# Substitutions in a minibinder against a HigA family antidote protein

The target is an addiction module antidote protein of the HigA family, from Verrucomicrobiota.

Target sequence: MSQSQTLPAVQHPGSLLKEGIDAYGITQYRLGKDLHIAHSTVTGICKGRQSITVPIALKLGKYLNTSAEYWINLQRRHDLETQRDRIASELDAIEPAQMLGCAEDTAAYHRKL

Starting binder sequence: MEEYYERMRSFLREQARENGEPVPIEEALEAFKRRLQESPEQFERVASRSEEGKEAFLRFFARALLAEVQAQ

Predicted complex (target, then binder):
Amino acid sequence: MSQSQTLPAVQHPGSLLKEGIDAYGITQYRLGKDLHIAHSTVTGICKGRQSITVPIALKLGKYLNTSAEYWINLQRRHDLETQRDRIASELDAIEPAQMLGCAEDTAAYHRKL
Amino acid sequence: MEEYYERMRSFLREQARENGEPVPIEEALEAFKRRLQESPEQFERVASRSEEGKEAFLRFFARALLAEVQAQ
């Protein structure tokens, strides 16, 4: 039963980490011990309170037989979606850059003359 | 062994359908086969698990494999 969140792009990477260690039959405690990661960091990631850093992604890739990029990309996608929602109004206020180049500079240059 | 390949293919289709884009399911399945051939003892440990455990493993790997192939 798929519920609420669509693909991993909206799900916190920690929930997918929990699924991964459950798939291997490994506890969060064992994960922290085997990877030399503080238990509080492991639980923080799994609860969605902490990010998967690049060093942790490298360890997870080795340990769970994935790429490190798998974990990095999950975190990146989650961060983008979360921040896009959080700062949507701020983003709406930003106008795309315009190619204002030489036409305006040329006009200012000619006025000096 | 063929049974697990067909179960993996089914999970890959499910994940691809949820993505809503064409994805190279057969390429991901070949990557799965290569990993099992390289680490057969890991597959044997999965095979001895409950059906729920087998399903969780296959589902996790299907998601991971598709994400890796799509990132290419």
């Amino acid at each position: 039963m798929s519920q609420s969140q669509t693909l991993p792009a909206v799900q916190h990477p920690g929930s997918l980490l929990k699924e991964g260690i459950d798939a291997y039959g490994i506890t969060q405690y064992r994960l922290g011990k085997d990877l030399h990661i503080a238990h509080s960091t492991v639980t923080g990631i799994c609860k969605g309170r902490q990010s998967i850093t690049v060093p942790i992604a490298l360890k997870l890739g080795k340990y769970l037989n994935t790429s490190a990029e798998y974990w990095i990309n999950l975190q990146r996608r989650h961060d983008l979606e979360t921040q896009r929602d959080r700062i949507a109004s701020e983003l709406d206020a930003i106008e795309p850059a315009q190619m204002l180049g030489c036409a305006e500079d040329t006009a200012a240059y000619h006025r000096k003359l | 062994m063929e049974e697990y390949y067909e179960r993996m293919r089914s999970f890959l289709r499910e994940q691809a359908r949820e993505n809503g884009e064409p994805v190279p399911i057969e390429e991901a399945l070949e990557a799965f086969k290569r990993r099992l051939q390289e680490s057969p003892e890991q597959f044997e440990r999965v095979a001895s698990r409950s059906e729920e455990g087998k399903e969780a493993f296959l589902r996790f790997f299907a998601r991971a494999l598709l994400a890796e192939v799509q990132a290419q």

All structures and binding effects here are computed predictions, not measurements.

1. Is R49Q/F60T a neutral change as far as binding goes? In the starting design, the first baseline, binder loop residue Arg49 hydrogen-bonds to the backbone of target Asp22 and Ala23, while Phe60 in binder helix 4 rests against target Gly20, Ala23, Thr66 and Trp71. No, it is predicted to be detrimental. The candidate cannot be placed reliably on the target. Losing arginine's reach or the aromatic ring could be responsible, but their effects cannot be separated.

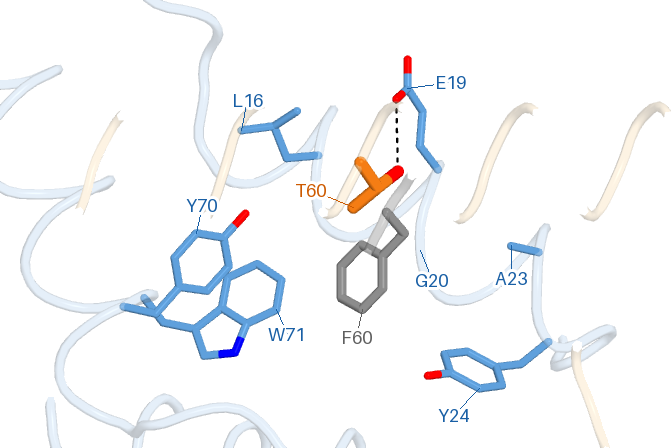
F60T is shown with the old side chain gray, the new one orange and target residues blue, including Gly20, Ala23 and Trp71. Throughout, dashed lines are the polar contacts of just the one model drawn; the text counts only contacts that most of the models share.

2. How does R63H stack up against the baseline? Arg63, in binder helix 4, forms a salt bridge with target Glu19. The candidate comes out ahead on predicted binding and becomes the baseline. His63 lies against target Leu7, Leu16 and Tyr70 and hydrogen-bonds to that tyrosine, which binder Phe60 now also touches. A compact polar ring probably suits this patch by combining packing with a hydrogen bond.

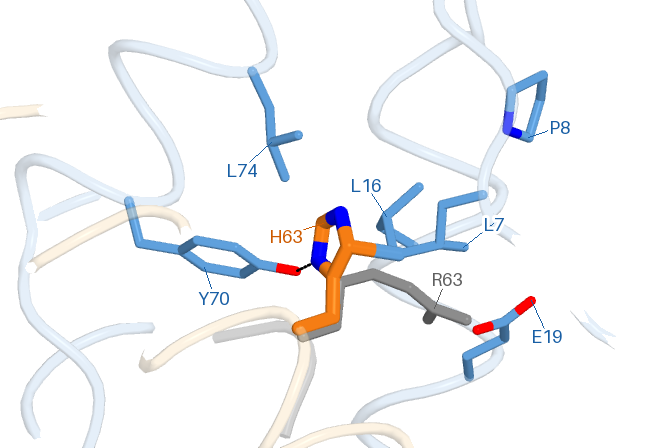
R63H is shown with target Leu7, Leu16, Glu19 and Tyr70.

3. Does F60M improve, impair or maintain binding? Binder Phe60 now contacts target Gly20, Ala23, Thr66, Tyr70 and Trp71. It is predicted to impair binding severely, so Phe60 stays. No dependable bound arrangement emerges. Methionine is hydrophobic too, which suggests that this site needs the broad, rigid shape of the ring.

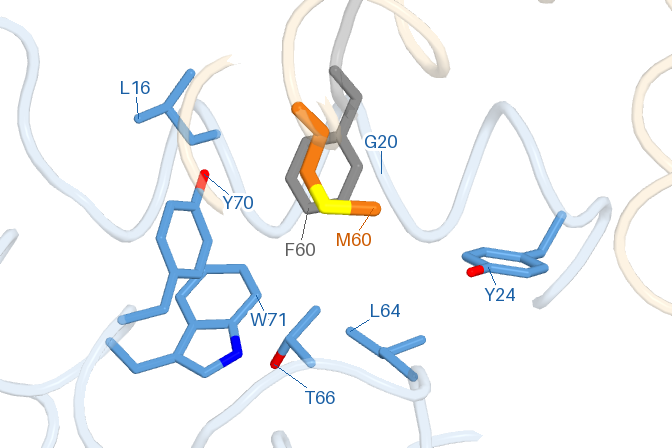
F60M is shown with target Gly20, Thr66, Tyr70 and Trp71.

4. Does binding rise after E38R? Glu38, in binder helix 2, makes no lasting contact with the target. Yes, predicted binding rises, and E38R joins the baseline. Arg38 has no consistent partner on the target either, so contacts do not explain the gain. Reversing the charge may alter longer-range electrostatics.

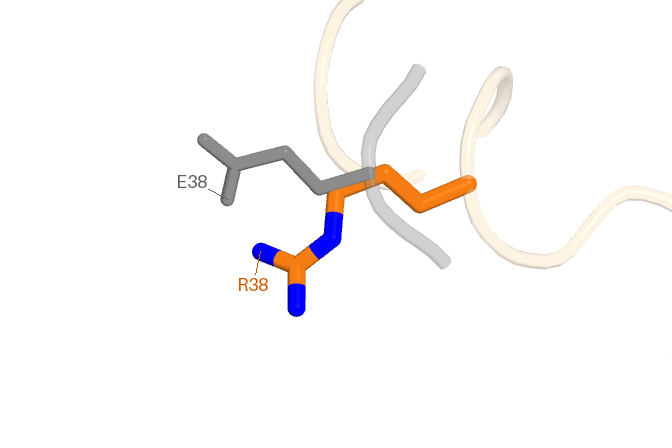
E38R is shown, with no target residue near enough to draw.

5. Suppose R35E/A64Q is introduced: what happens to binding? Arg35, in binder helix 2, hydrogen-bonds to the backbone of target Asn65, and Ala64, in binder helix 4, sits against target Tyr70. Computed binding decreases sharply, and neither substitution is kept. The binder's placement becomes uncertain. Glutamate cannot donate arginine's hydrogen bond, and glutamine may be too long or polar beside the tyrosine; either could account for the drop.

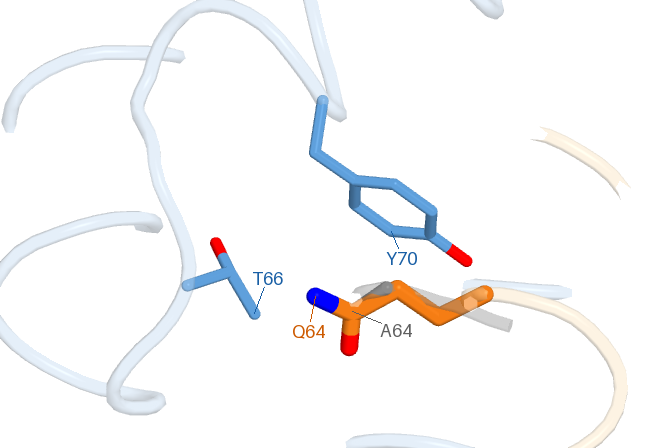
A64Q is shown with target Thr66 and Tyr70.

6. Relative to the baseline, would E18K/H63F be expected to raise or lower binding? Glu18, in binder helix 1, touches target Thr6, while binder His63 contacts target Leu16 and hydrogen-bonds to target Tyr70. It is expected to lower binding greatly, and the baseline stands. No trustworthy complex is obtained. The charge reversal, the loss of histidine's hydrogen-bonding ability, or both may be to blame.

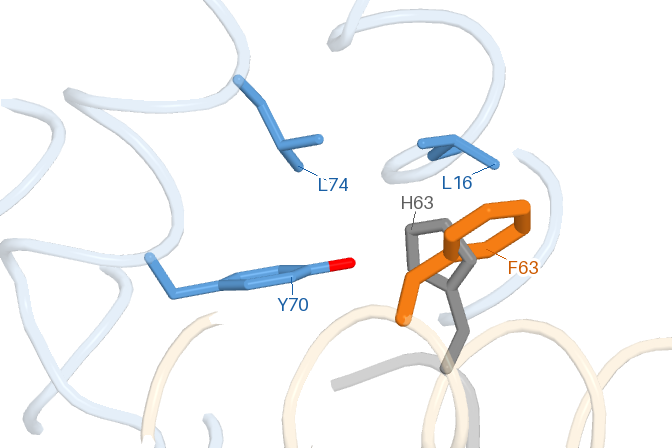
H63F is shown with target Leu16, Tyr70 and Leu74.

7. Is S39M/A64V neutral for binding? Ser39, in a binder loop, has no persistent target contact, and binder Ala64 touches target Tyr70. No, it is predicted to be highly beneficial, and both substitutions enter the baseline. Met39 reaches target Asn65, and Val64 meets target Thr66 as well as Tyr70, although binder Phe60 loses contact with that tyrosine. Added nonpolar bulk plausibly fills space at the interface, but neither substitution can be credited alone.

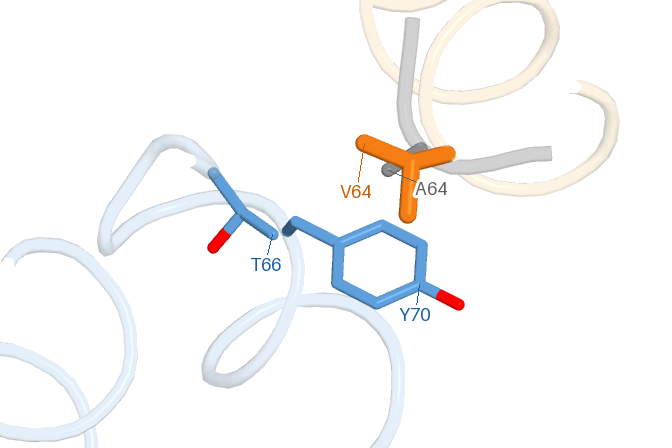
A64V is shown with target Thr66 and Tyr70.

8. How does P40V compare with the baseline? Pro40, in binder helix 3, does not consistently touch the target. The candidate falls far behind on predicted binding and is dropped. Val40 finds no partner either. Binder Phe57 gains contact with target Tyr24, while Phe11 and Gln15 in binder helix 1 lose contact with the target's N-terminal segment, Gln5 to Leu7. Proline may help set the local backbone shape, making the effect indirect.

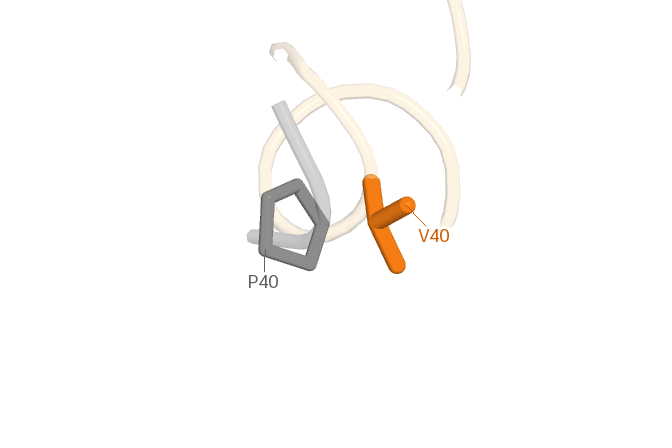
P40V is shown, with no target residue in drawing range.

9. Is F32E likely to improve, impair or maintain binding? Phe32, in binder helix 2, has no stable target contact. It is predicted to impair binding and is not kept. Glu32 also stays clear, but contacts elsewhere rearrange: for example, binder Arg38 gains a hydrogen bond to target Asn65 as binder Arg35 loses its own. A charge in place of a hydrophobic ring may disturb the binder's internal packing.

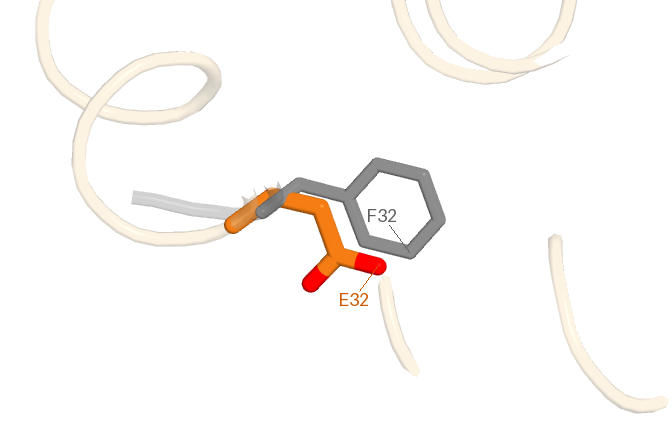
F32E is shown, with no target residue close enough to appear.

10. Does binding go up after A71S? Ala71, near the end of binder helix 4, only grazes target Asn73. No, computed binding falls, so alanine stays. Ser71 grazes the same residue, while binder Gln15, Glu18 and Arg59 each lose a contact with the target's N-terminal segment. The local contacts offer no explanation, though serine's lower helix propensity might contribute.

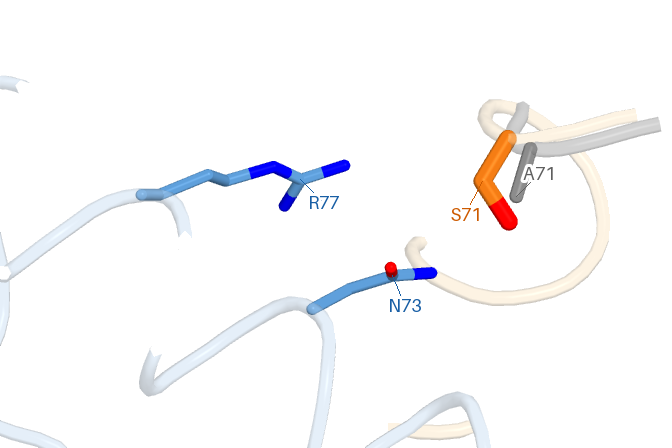
A71S is shown with target Asn73 and Arg77.

11. What happens to binding if R49K is introduced? Binder Arg49 hydrogen-bonds to the backbone of target Asp22 and Ala23. Predicted binding decreases, and arginine is retained. Lys49 merely brushes target Ala23 and Tyr24, the binder shifts, and its Phe11 and Gln15 lose contacts. Positive charge alone seems insufficient, probably because arginine's branched tip can bridge neighboring backbone carbonyls more readily.

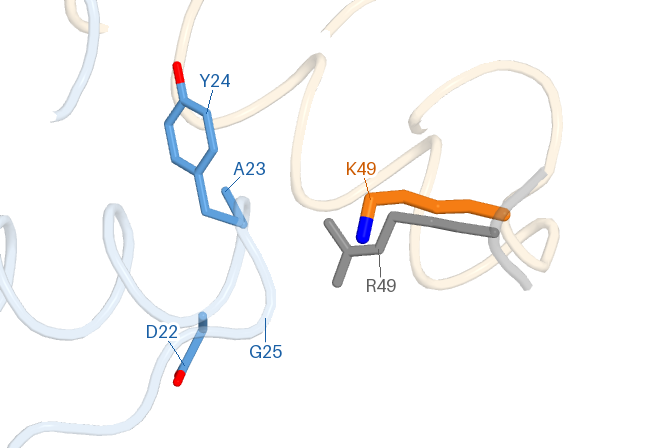
R49K is shown with target Asp22, Ala23, Tyr24 and Gly25.

12. Would H63F on its own raise or lower binding relative to the baseline? Binder His63 nestles against target Leu7, Leu16 and Tyr70, hydrogen-bonding to the last. It is expected to lower binding substantially, so histidine remains. Phe63 makes only glancing contact with target Leu16, Glu19 and Tyr70, and binder Phe11 and Gln15 lose contacts. The position appears to need a polar group, and the larger ring may also fit poorly.

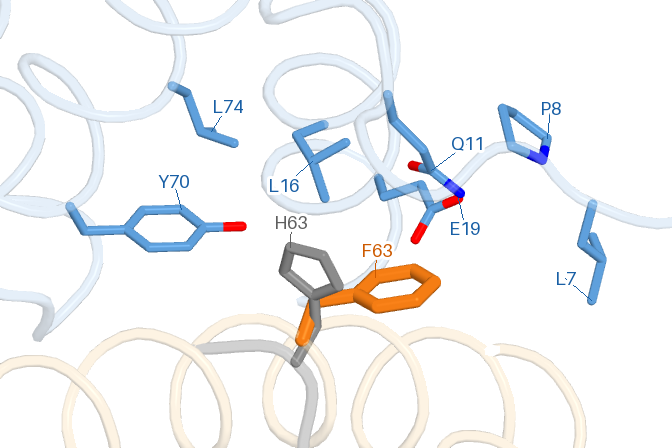
H63F is shown with target Leu7, Leu16, Glu19 and Tyr70.

13. Is Q42N a neutral change for binding? Gln42, in binder helix 3, makes only marginal contact with target Asn65 in this baseline. No, it is predicted to be detrimental and is set aside. Asn42 skims target Tyr24 and Asn65, and binder Phe11 and Gln15 again lose contacts. Shorter reach may matter, but such faint local contacts give no clear reason.

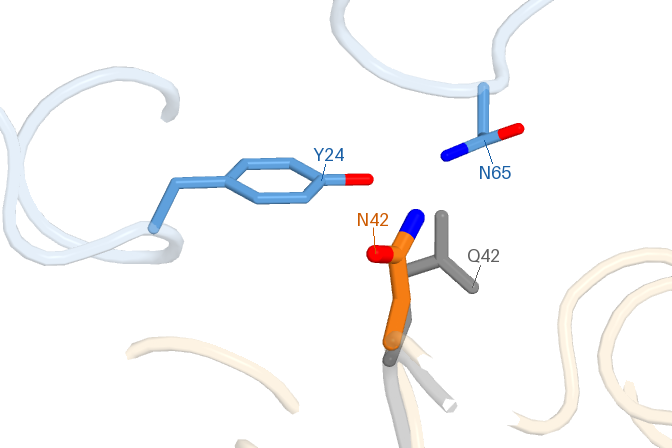
Q42N is shown with target Tyr24 and Asn65.

14. How does F11W measure up against the baseline? Phe11, in binder helix 1, leans on target Gln5. The candidate is roughly level on predicted binding, and the baseline is unchanged. Trp11 covers target Gln5 and Thr6, but binder Gln15 loses its contact with Thr6, and binder Arg59 its hydrogen bond to the backbone of target Ser4. The gain and losses may cancel.

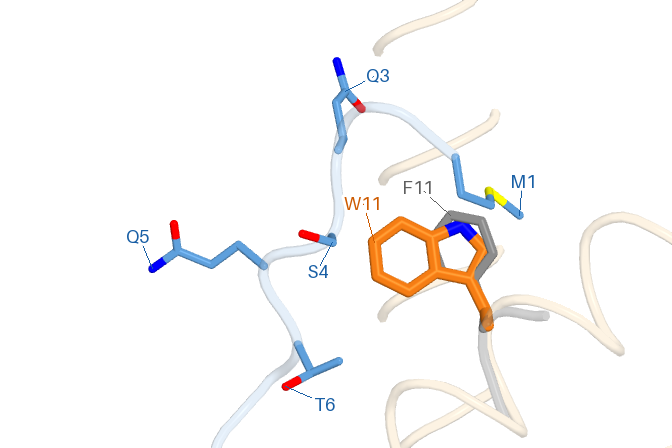
F11W is shown with target Ser4, Gln5 and Thr6.

15. Would F61I improve, impair or maintain binding? Phe61, in binder helix 4, presses against target Tyr24 and Asn65. It is predicted to impair binding heavily and is discarded. Ile61 hardly reaches target Tyr24, the binder moves, and its Phe11 and Gln15 lose contacts, although its Phe57 now meets that tyrosine. A shorter, branched side chain probably cannot span the surface that the ring covers.

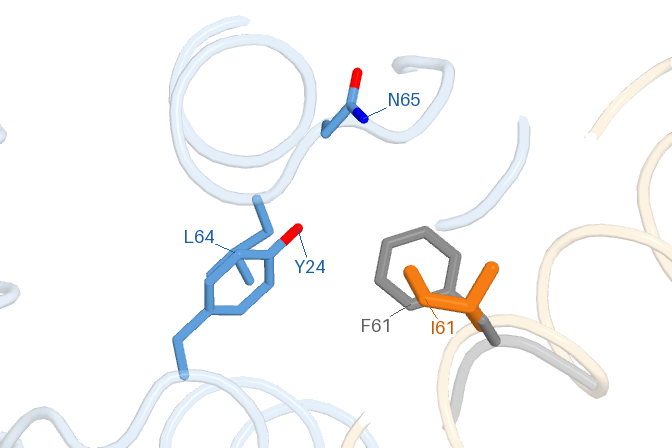
F61I is shown with target Tyr24, Leu64 and Asn65.

16. Does binding rise after V46L/H63K? Val46, in binder helix 3, has no regular target contact, while binder His63 engages target Leu7, Leu16 and Tyr70. No, computed binding stays about flat, and the baseline holds. Leu46 finds no partner, and Lys63 forms a salt bridge with target Glu19. That bridge may offset histidine's lost contacts, though V46L could also contribute. Binder Phe11 and Gln15 lose contacts here too, so that loss need not carry a penalty.

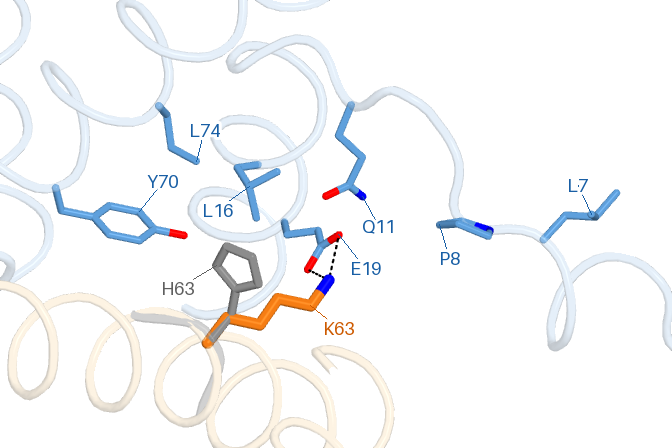
H63K is shown with target Leu7, Leu16, Glu19 and Tyr70.

17. If E21Y is introduced, what happens to binding? Glu21 lies in a binder loop without sustained target contact. Modelled binding decreases, and glutamate stays. Tyr21 gains no lasting contact, while binder Phe11 and Gln15 lose contacts with the target's N-terminal segment. Since the previous candidate tolerates that same loss, the cause remains unclear.

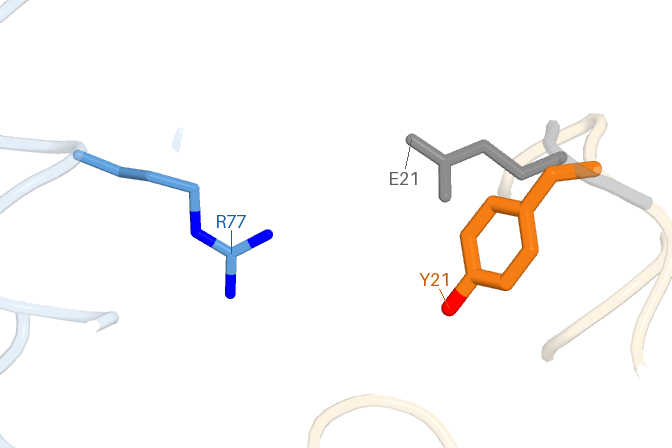
E21Y is shown with target Arg77.

The best design overall is candidate 7, which carries E38R/S39M/R63H/A64V. It is predicted to bind far better than the start, and its interface is modelled with confidence.

Final binder sequence: MEEYYERMRSFLREQARENGEPVPIEEALEAFKRRLQRMPEQFERVASRSEEGKEAFLRFFAHVLLAEVQAQ

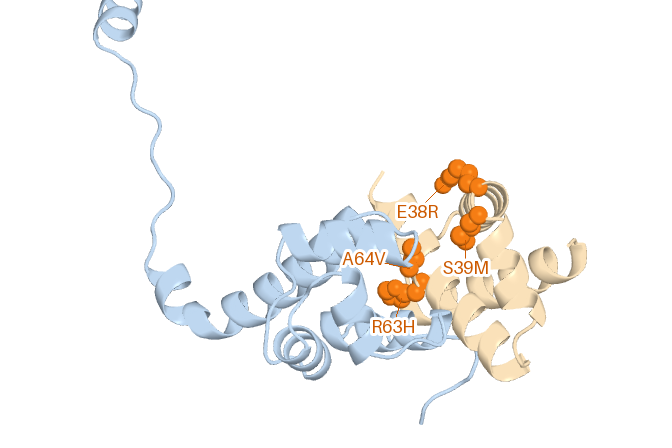
The final complex is shown with the target pale blue, the binder pale orange and the side chains of E38R/S39M/R63H/A64V as orange spheres.

The predictions favor an interface built around binder helix 4. They prefer aromatic rings at binder positions 60 and 61, the first against target Glu19, Gly20, Ala23, Thr66 and Trp71, the second against target Tyr24 and Asn65. Binder position 63 suits a side chain capable of polar contact: histidine, bonded to target Tyr70, outperforms arginine and phenylalanine, while lysine keeps pace when paired with V46L. Small nonpolar side chains, binder Val64 and Ala67, cover the same tyrosine. Around this core, binder Arg35 and Arg49 hydrogen-bond to the target backbone, binder Arg59 pairs with target Glu19, binder Glu68 bonds to target Ser67, and helix 1 lies along the target's N-terminal segment. The predictions also favor binder Met39 and Val64, tested only together, and binder Arg38 despite its lack of a lasting contact.

In the binder, the predictions argue against giving up the ring at 60 or 61, placing phenylalanine at 63, or assuming that conservative swaps such as R49K, Q42N and A71S are harmless. They also favor keeping Glu21, Phe32 and especially Pro40, because a position without direct target contacts is not necessarily free to change.